Editing a nanobody against a DUF1858 protein

The target is a DUF1858 domain-containing protein from Rhodobacterales.

Target sequence: MRHEIDDPDLPLAELLRRWPGAIAPFLARRMICPGCPIAPFHTVRDACAEYDLDEDSFRAEIRAAAKLS

Starting nanobody, numbered sequentially along the chain: EVQLVESGGGLVQPGGSLTLSCAASGSFDYIYSMMWYRQAPGKKRELVAGRTNDGSTVYMDSVKGRFTISRDNAKNSVYLQMNSLRAEDTAVYYCAAIVVIGGFYYRYWGQGTLVTVSS

A model of the two together, with the target as the first chain:
Amino acid sequence: MRHEIDDPDLPLAELLRRWPGAIAPFLARRMICPGCPIAPFHTVRDACAEYDLDEDSFRAEIRAAAKLS
Amino acid sequence: EVQLVESGGGLVQPGGSLTLSCAASGSFDYIYSMMWYRQAPGKKRELVAGRTNDGSTVYMDSVKGRFTISRDNAKNSVYLQMNSLRAEDTAVYYCAAIVVIGGFYYRYWGQGTLVTVSS
């Protein structure tokens, strides 16, 4: 595994706790709200499936928002 | 290695009830969460209910009030009590767990158990 942020099974709650800046692409798509279909134990892959996002592209946004090289 | 074993699926009439069970076994530091997903033919697999180790629960809107997720930590098991079943609940139900091993997260899937709601 390259970087822990790219761990395929990392829960979203842990992703956002460890890299708070990573929330930006989620907020831009209104994915963080009461009653939204994603849950703390979902993964990035799960969120992409729910919102019909391309996983590779979305992960790139997450890495950029988390300020990773 | 982690294994999830599901049971409890079957044929039931509309309005009926079923209890699904899933037991996790294998080598892991702890279970972060256990969940139930379902997949009907031609549809995406969707989260039905989930429970984290701190007791937080999530349900999809269409099952709230009808389904209850519970956990027996001593048996590393999760249960889904399904009441007031409807035809649209017909699907293969999959248990999933996220475990922690050496500081990394791993999601494992069960084999699936078929639930058919039909008169």

Nothing here is measured in a lab: both the structures and the verdict on each edit are computer predictions.

What does Y32M, in the nanobody's CDR1, do to binding?

Result: Predicted binding is weaker, and the starting design remains the parent sequence. Y32 rests against the target's P11 and F41, whereas the methionine variant cannot be placed reliably on the target. A flat aromatic ring probably suits those two rings better than a flexible chain does.

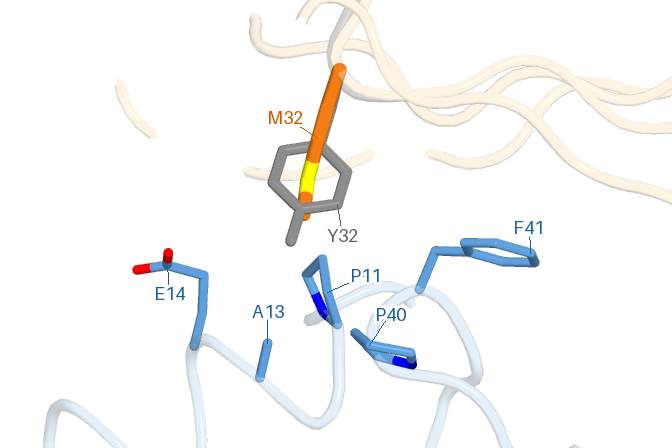
Y32M laid onto the parent's pose near target P11, E14, P40 and F41, with the old side chain gray, the new one orange and target residues blue. Here and below, any dashes link polar atoms that lie close in one sampled model; the text counts only contacts that most of the models share.

What happens with G103R, which puts an arginine in CDR3?

Result: Predicted affinity rises sharply, and this variant becomes the parent sequence. The glycine has no stable contact, but the arginine lies against target E4 and forms a salt bridge with it. Elsewhere, binder Y32 gains a hydrogen bond to target E14 and contact with P40, and binder V58 reaches target P37. An extra foothold may help the whole interface settle.

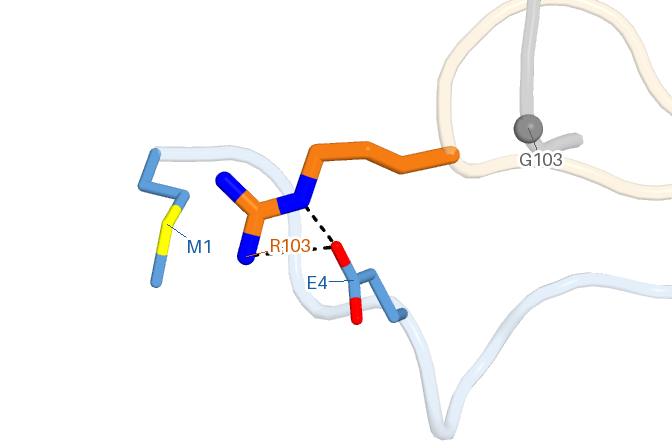
G103R beside target M1 and E4.

How does G50L fare in CDR2?

Result: It underperforms badly in silico and is dropped. G50 only grazes target F41, and with leucine there is no dependable model of the complex. The glycine may be valuable for the room it leaves beside that ring.

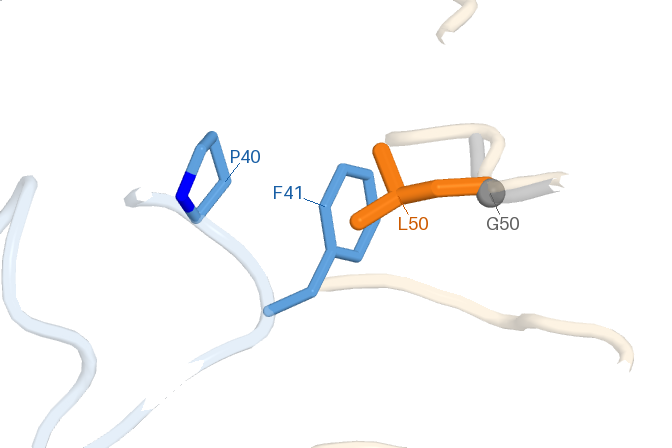
G50L laid onto the parent's pose, with target P40 and F41.

What about two CDR3 edits together, R103S and Y105K?

Result: Predicted binding is much weaker, so neither is kept. In the parent sequence, R103 pairs with target E4, while Y105 lies across target D9, L10, P11 and E14, with a hydrogen bond to E14 and a backbone hydrogen bond to D7. The variant has no trustworthy placement, and this pair alone cannot show which edit is responsible.

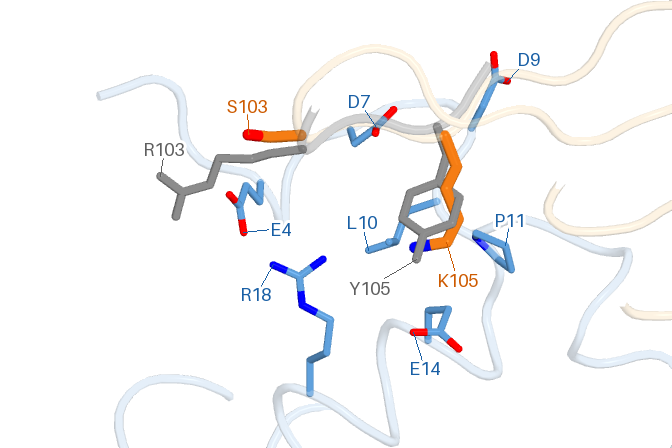
R103S and Y105K laid onto the parent's pose, with target E4, D7, D9, L10, P11 and E14.

How does threonine compare with tyrosine in the CDR1 edit Y32T?

Result: Predicted affinity falls steeply, and the tyrosine stays. Y32 now touches target P11, E14 and P40 and hydrogen bonds to E14, while the variant's binding position is uncertain. Threonine retains a hydroxyl group but is probably too short to span the two prolines.

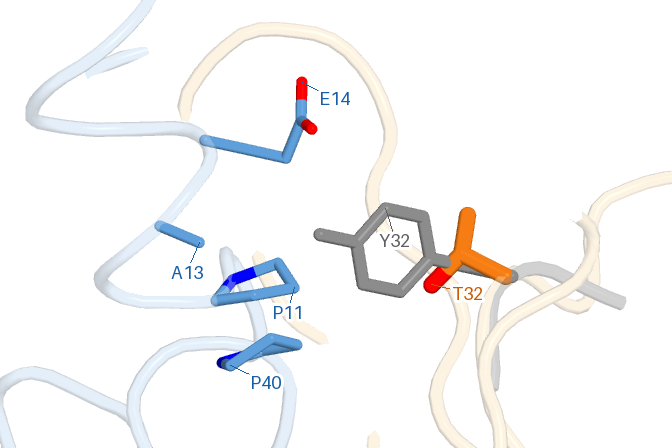
Y32T laid onto the parent's pose, with target P11, A13, E14 and P40.

What does a single methyl group do in the CDR2 edit G50A?

Result: It is predicted to diminish binding greatly and is set aside. As with leucine, the glycine's glancing contact with target F41 gives way to an unreliable complex. Such a cost for so small an addition suggests either very tight space or a backbone shape that needs glycine.

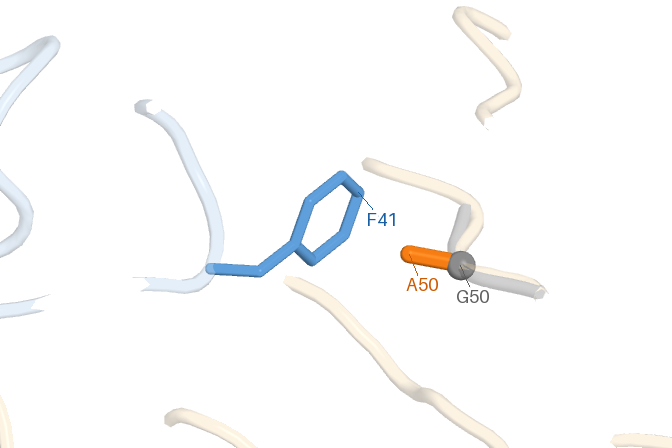
G50A laid onto the parent's pose beside target F41.

What is the effect of F104L in CDR3?

Result: Predicted binding is reduced, so F104 is retained. The phenylalanine contacts target R2, E4 and D7, whereas leucine reaches only D7. Binder Y32 also loses its hydrogen bond to target E14, and both Y32 and binder T52 lose target P40. The broad ring seems to cover the target's N-terminal stretch better than a branched side chain can.

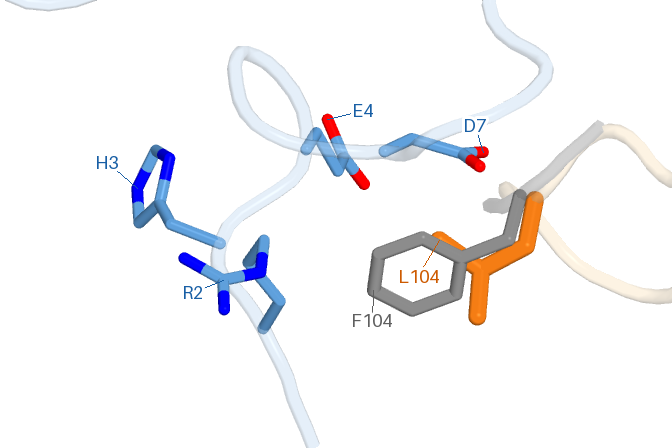
F104L with target R2, H3, E4 and D7.

What happens when R51M removes a charge from CDR2?

Result: Predicted binding is essentially unchanged, and the parent sequence stands. Both side chains only brush target F41. Binder L47 gains contact with target H42, while binder Y32 and T52 lose target P40. The hydrogen bond from Y32 to target E14 goes too, so these same losses may not be what hurts F104L.

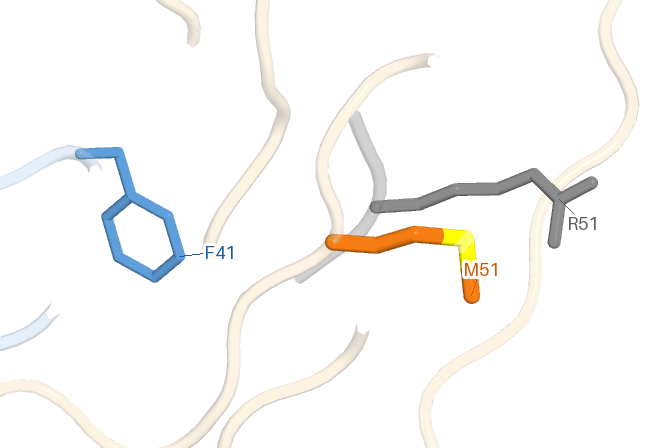
R51M beside target F41.

How do Y105F and R107G behave together in CDR3?

Result: The pair strongly underperforms in silico and is discarded. Y105F removes the hydroxyl that probably bonds to target E14. R107G removes a side chain that contacts target D9 and forms a salt bridge with D46, and it may loosen the backbone that hydrogen bonds to D9. No reliable complex emerges, and the two effects cannot be separated.

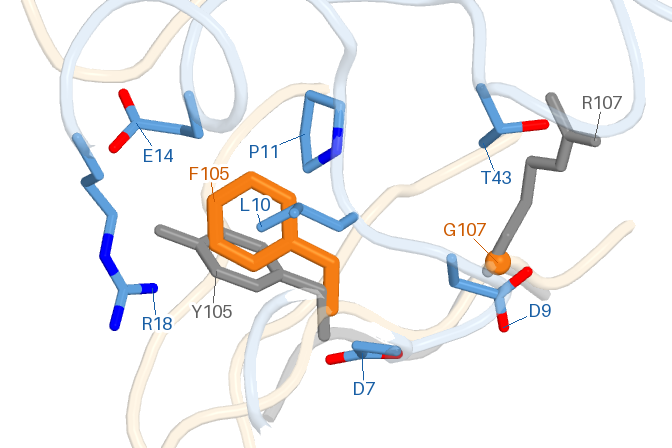
Y105F and R107G laid onto the parent's pose, with target D7, D9, L10, P11, E14 and T43.

What does the CDR3 edit R103Q do?

Result: Predicted affinity holds about level, and the parent sequence keeps R103. Glutamine loses the salt bridge but still lies against target E4. This suggests that arginine's advantage over glycine comes more from having a long side chain against E4 than from its charge.

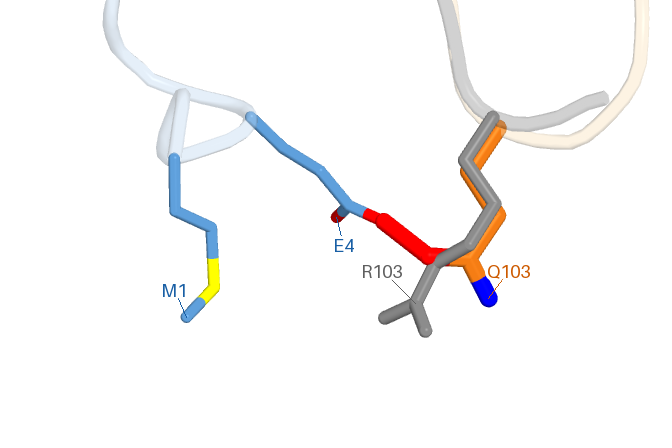
R103Q with target M1 and E4.

How does an aromatic ring fare in the CDR2 edit R51Y?

Result: There is little change in predicted binding, and the edit is not carried forward. Tyrosine, like arginine, makes only marginal contact with target F41. Binder Y32 and T52 lose target P40, and binder V58 loses target P37, at no evident cost.

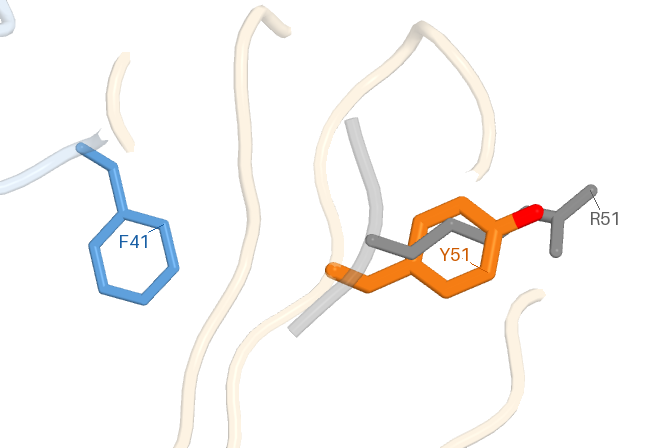
R51Y beside target F41.

What about the CDR3 edit Y105K on its own?

Result: Predicted binding is far weaker, so Y105 remains. The tyrosine covers target D9, L10, P11 and E14, while the lysine variant finds no convincing position. Lysine might seem a match for the nearby acids, but it probably cannot replace a ring lying on leucine and proline. This edit alone could account for the outcome of its pairing with R103S.

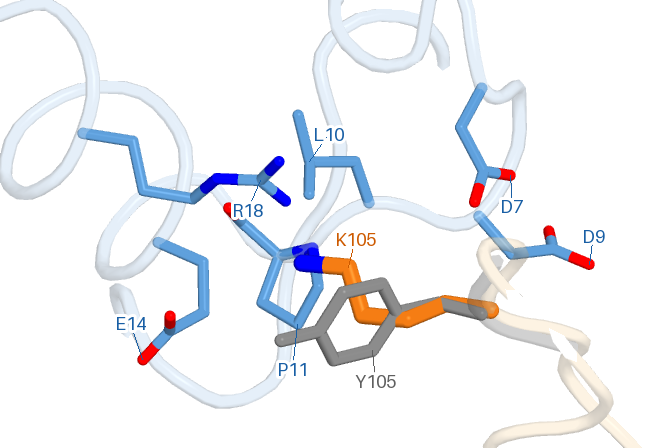
Y105K laid onto the parent's pose, with target D7, D9, L10, P11, E14 and R18.

What comes of combining V58Y in CDR2 with G102R in CDR3?

Result: Predicted binding is improved, and both edits enter the parent sequence. Y58 keeps valine's contacts with target P37 and F41 and adds I38, while binder position 102 has no lasting contact before or after. Fuller coverage of this hydrophobic patch is a plausible explanation, though neither edit is tested alone. The gain comes despite binder Y105 losing its hydrogen bond to target E14.

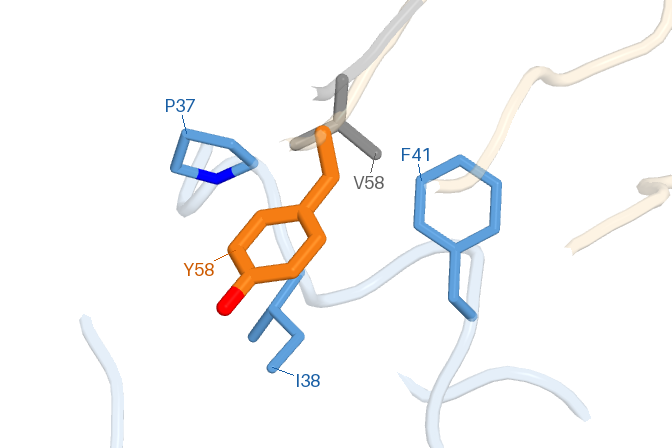
V58Y with target P37, I38 and F41.

What does tryptophan do in the CDR2 edit R51W?

Result: The variant performs about the same in silico, and R51 stays. Tryptophan also just skims target F41. Binder S33 and Y37 gain hydrogen bonds to the backbone of target P40 and F41, respectively, and F41 gains contact with binder I98 while losing binder T52. With methionine, tyrosine and tryptophan all tolerated, this side chain appears to matter little to the interface.

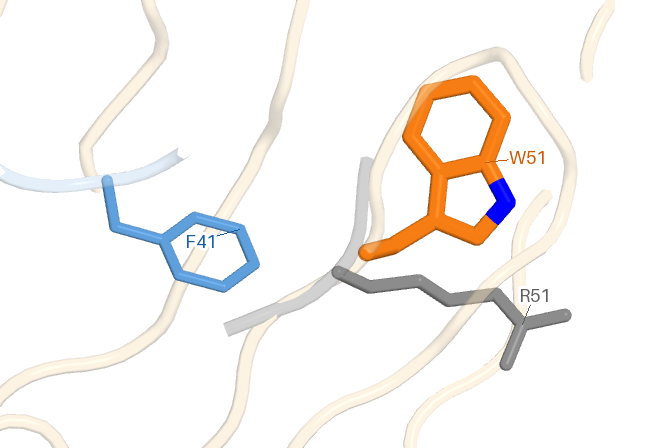
R51W beside target F41.

How does the CDR1 edit Y32M fare in the current parent sequence?

Result: Predicted affinity falls, and the edit is again left out. Tyrosine's contacts with target P11, E14 and P40, including the hydrogen bond, shrink to a faint touch on E14. Binder R103 also stops resting against target E4. Every substitution tried at binder position 32 points to a preference for the tyrosine ring.

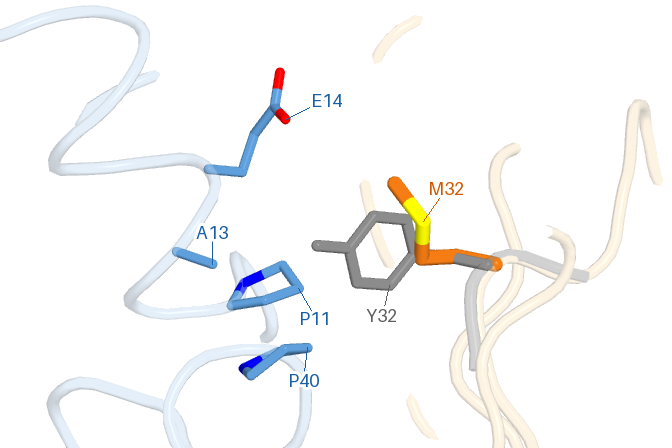
Y32M with target P11, A13, E14 and P40.

What happens when T52D adds a negative charge to CDR2?

Result: Predicted binding is greatly reduced, so the threonine is kept. T52 sits against target P40 and F41, and the aspartate variant cannot be positioned with any certainty. Burying a charge against these nonpolar rings would likely cost it its surrounding water without supplying a partner.

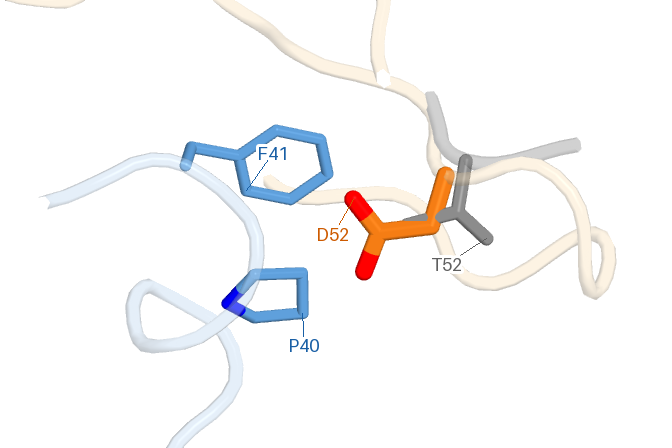
T52D laid onto the parent's pose, with target P40 and F41.

And what does aspartate do in CDR3, as Y105D?

Result: This variant underperforms by a wide margin in silico and is dropped. Y105 contacts target D9, L10 and P11 and makes a backbone hydrogen bond to D7, whereas the variant yields no credible complex. As with lysine, losing the ring is the likely problem, and repulsion from target D7 and D9 may add to it.

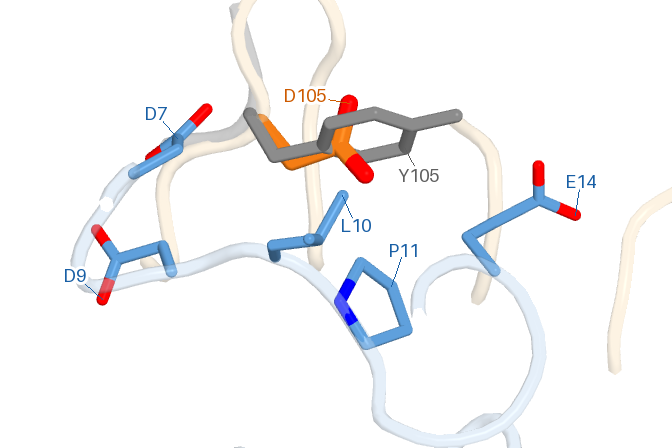
Y105D laid onto the parent's pose, with target D7, D9, L10, P11 and E14.

What happens when I98R adds a positive charge to CDR3?

Result: The edit is predicted to boost binding and joins the parent sequence. Isoleucine touches only target P11. Arginine keeps that contact and also lies along target D9, forming a salt bridge with its side chain and a hydrogen bond to its backbone. These gains apparently outweigh binder R107 losing its contact and backbone hydrogen bond with D9, and binder Y105 losing target E14.

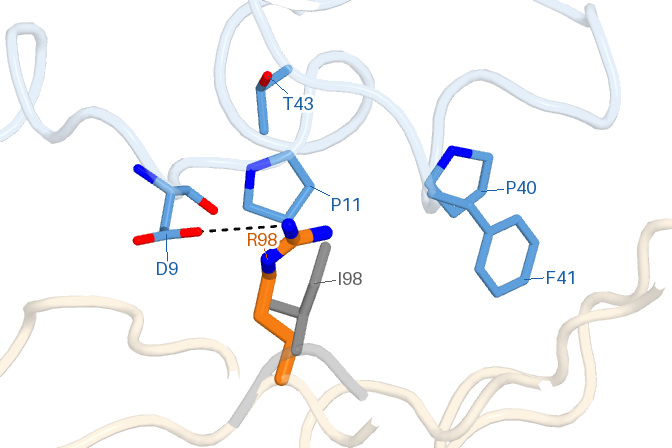
I98R with target D9, P11, P40, F41 and T43.

How do two histidines, R103H and F104H, fare in CDR3?

Result: Predicted binding is weaker, and neither edit is adopted. H103 hardly reaches target E4, giving up arginine's close contact and salt bridge. Where F104 lies against target E4 and D7, H104 touches M1 and E4 and hydrogen bonds to D7. Binder Y32 also loses its hydrogen bond to target E14. The new bond seems not to offset the losses, though the cost cannot be assigned to either edit.

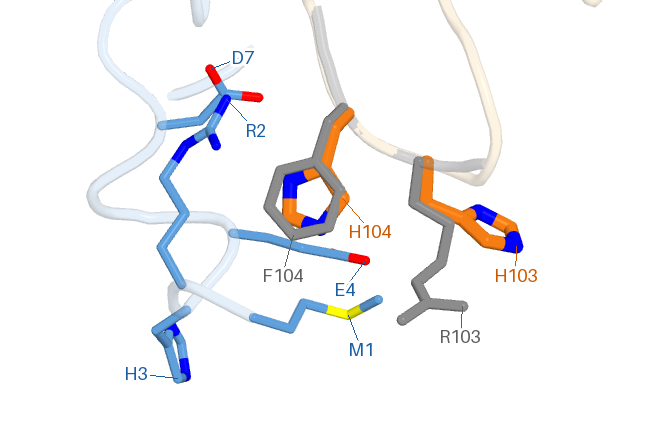
R103H and F104H with target M1, R2, H3, E4 and D7.

The best design overall carries V58Y, I98R, G102R and G103R. Its interface is modelled with confidence, and its predicted binding is far stronger than that of the starting nanobody.

Final sequence: EVQLVESGGGLVQPGGSLTLSCAASGSFDYIYSMMWYRQAPGKKRELVAGRTNDGSTYYMDSVKGRFTISRDNAKNSVYLQMNSLRAEDTAVYYCAARVVIRRFYYRYWGQGTLVTVSS

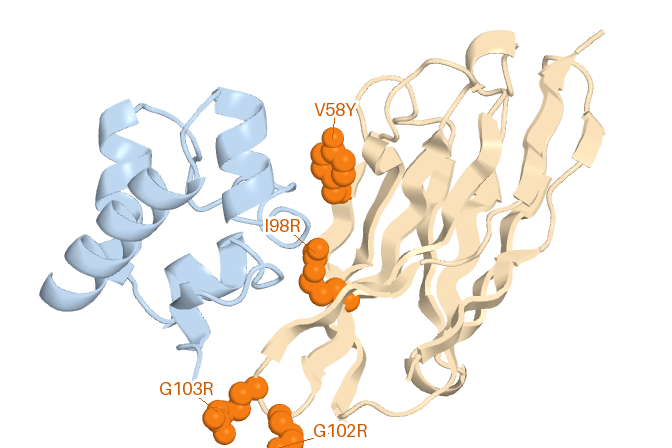
The whole final complex, with the target pale blue, the binder pale orange and the side chains that differ from the start as orange spheres.

The predictions favor a binder that covers the target's hydrophobic loop at P37, I38, P40 and F41 with uncharged side chains. Here binder S33, M35, L47, T52 and Y58 surround F41, although the benefit of Y58 is seen only together with G102R. They also favor aromatic rings at three more binder positions: Y32 against target P11, E14 and P40, F104 against target E4 and D7, and Y105 across target D9, L10 and P11.

For the target's acidic residues, the predictions favor long polar side chains: arginine at binder position 98 to pair with target D9, and arginine or glutamine at 103 to reach target E4. Binder position 51 accepts a range of large residues. The edits to avoid are those that enlarge G50, put an acid at 52, or replace the rings at 32, 104 and 105 with nonaromatic side chains.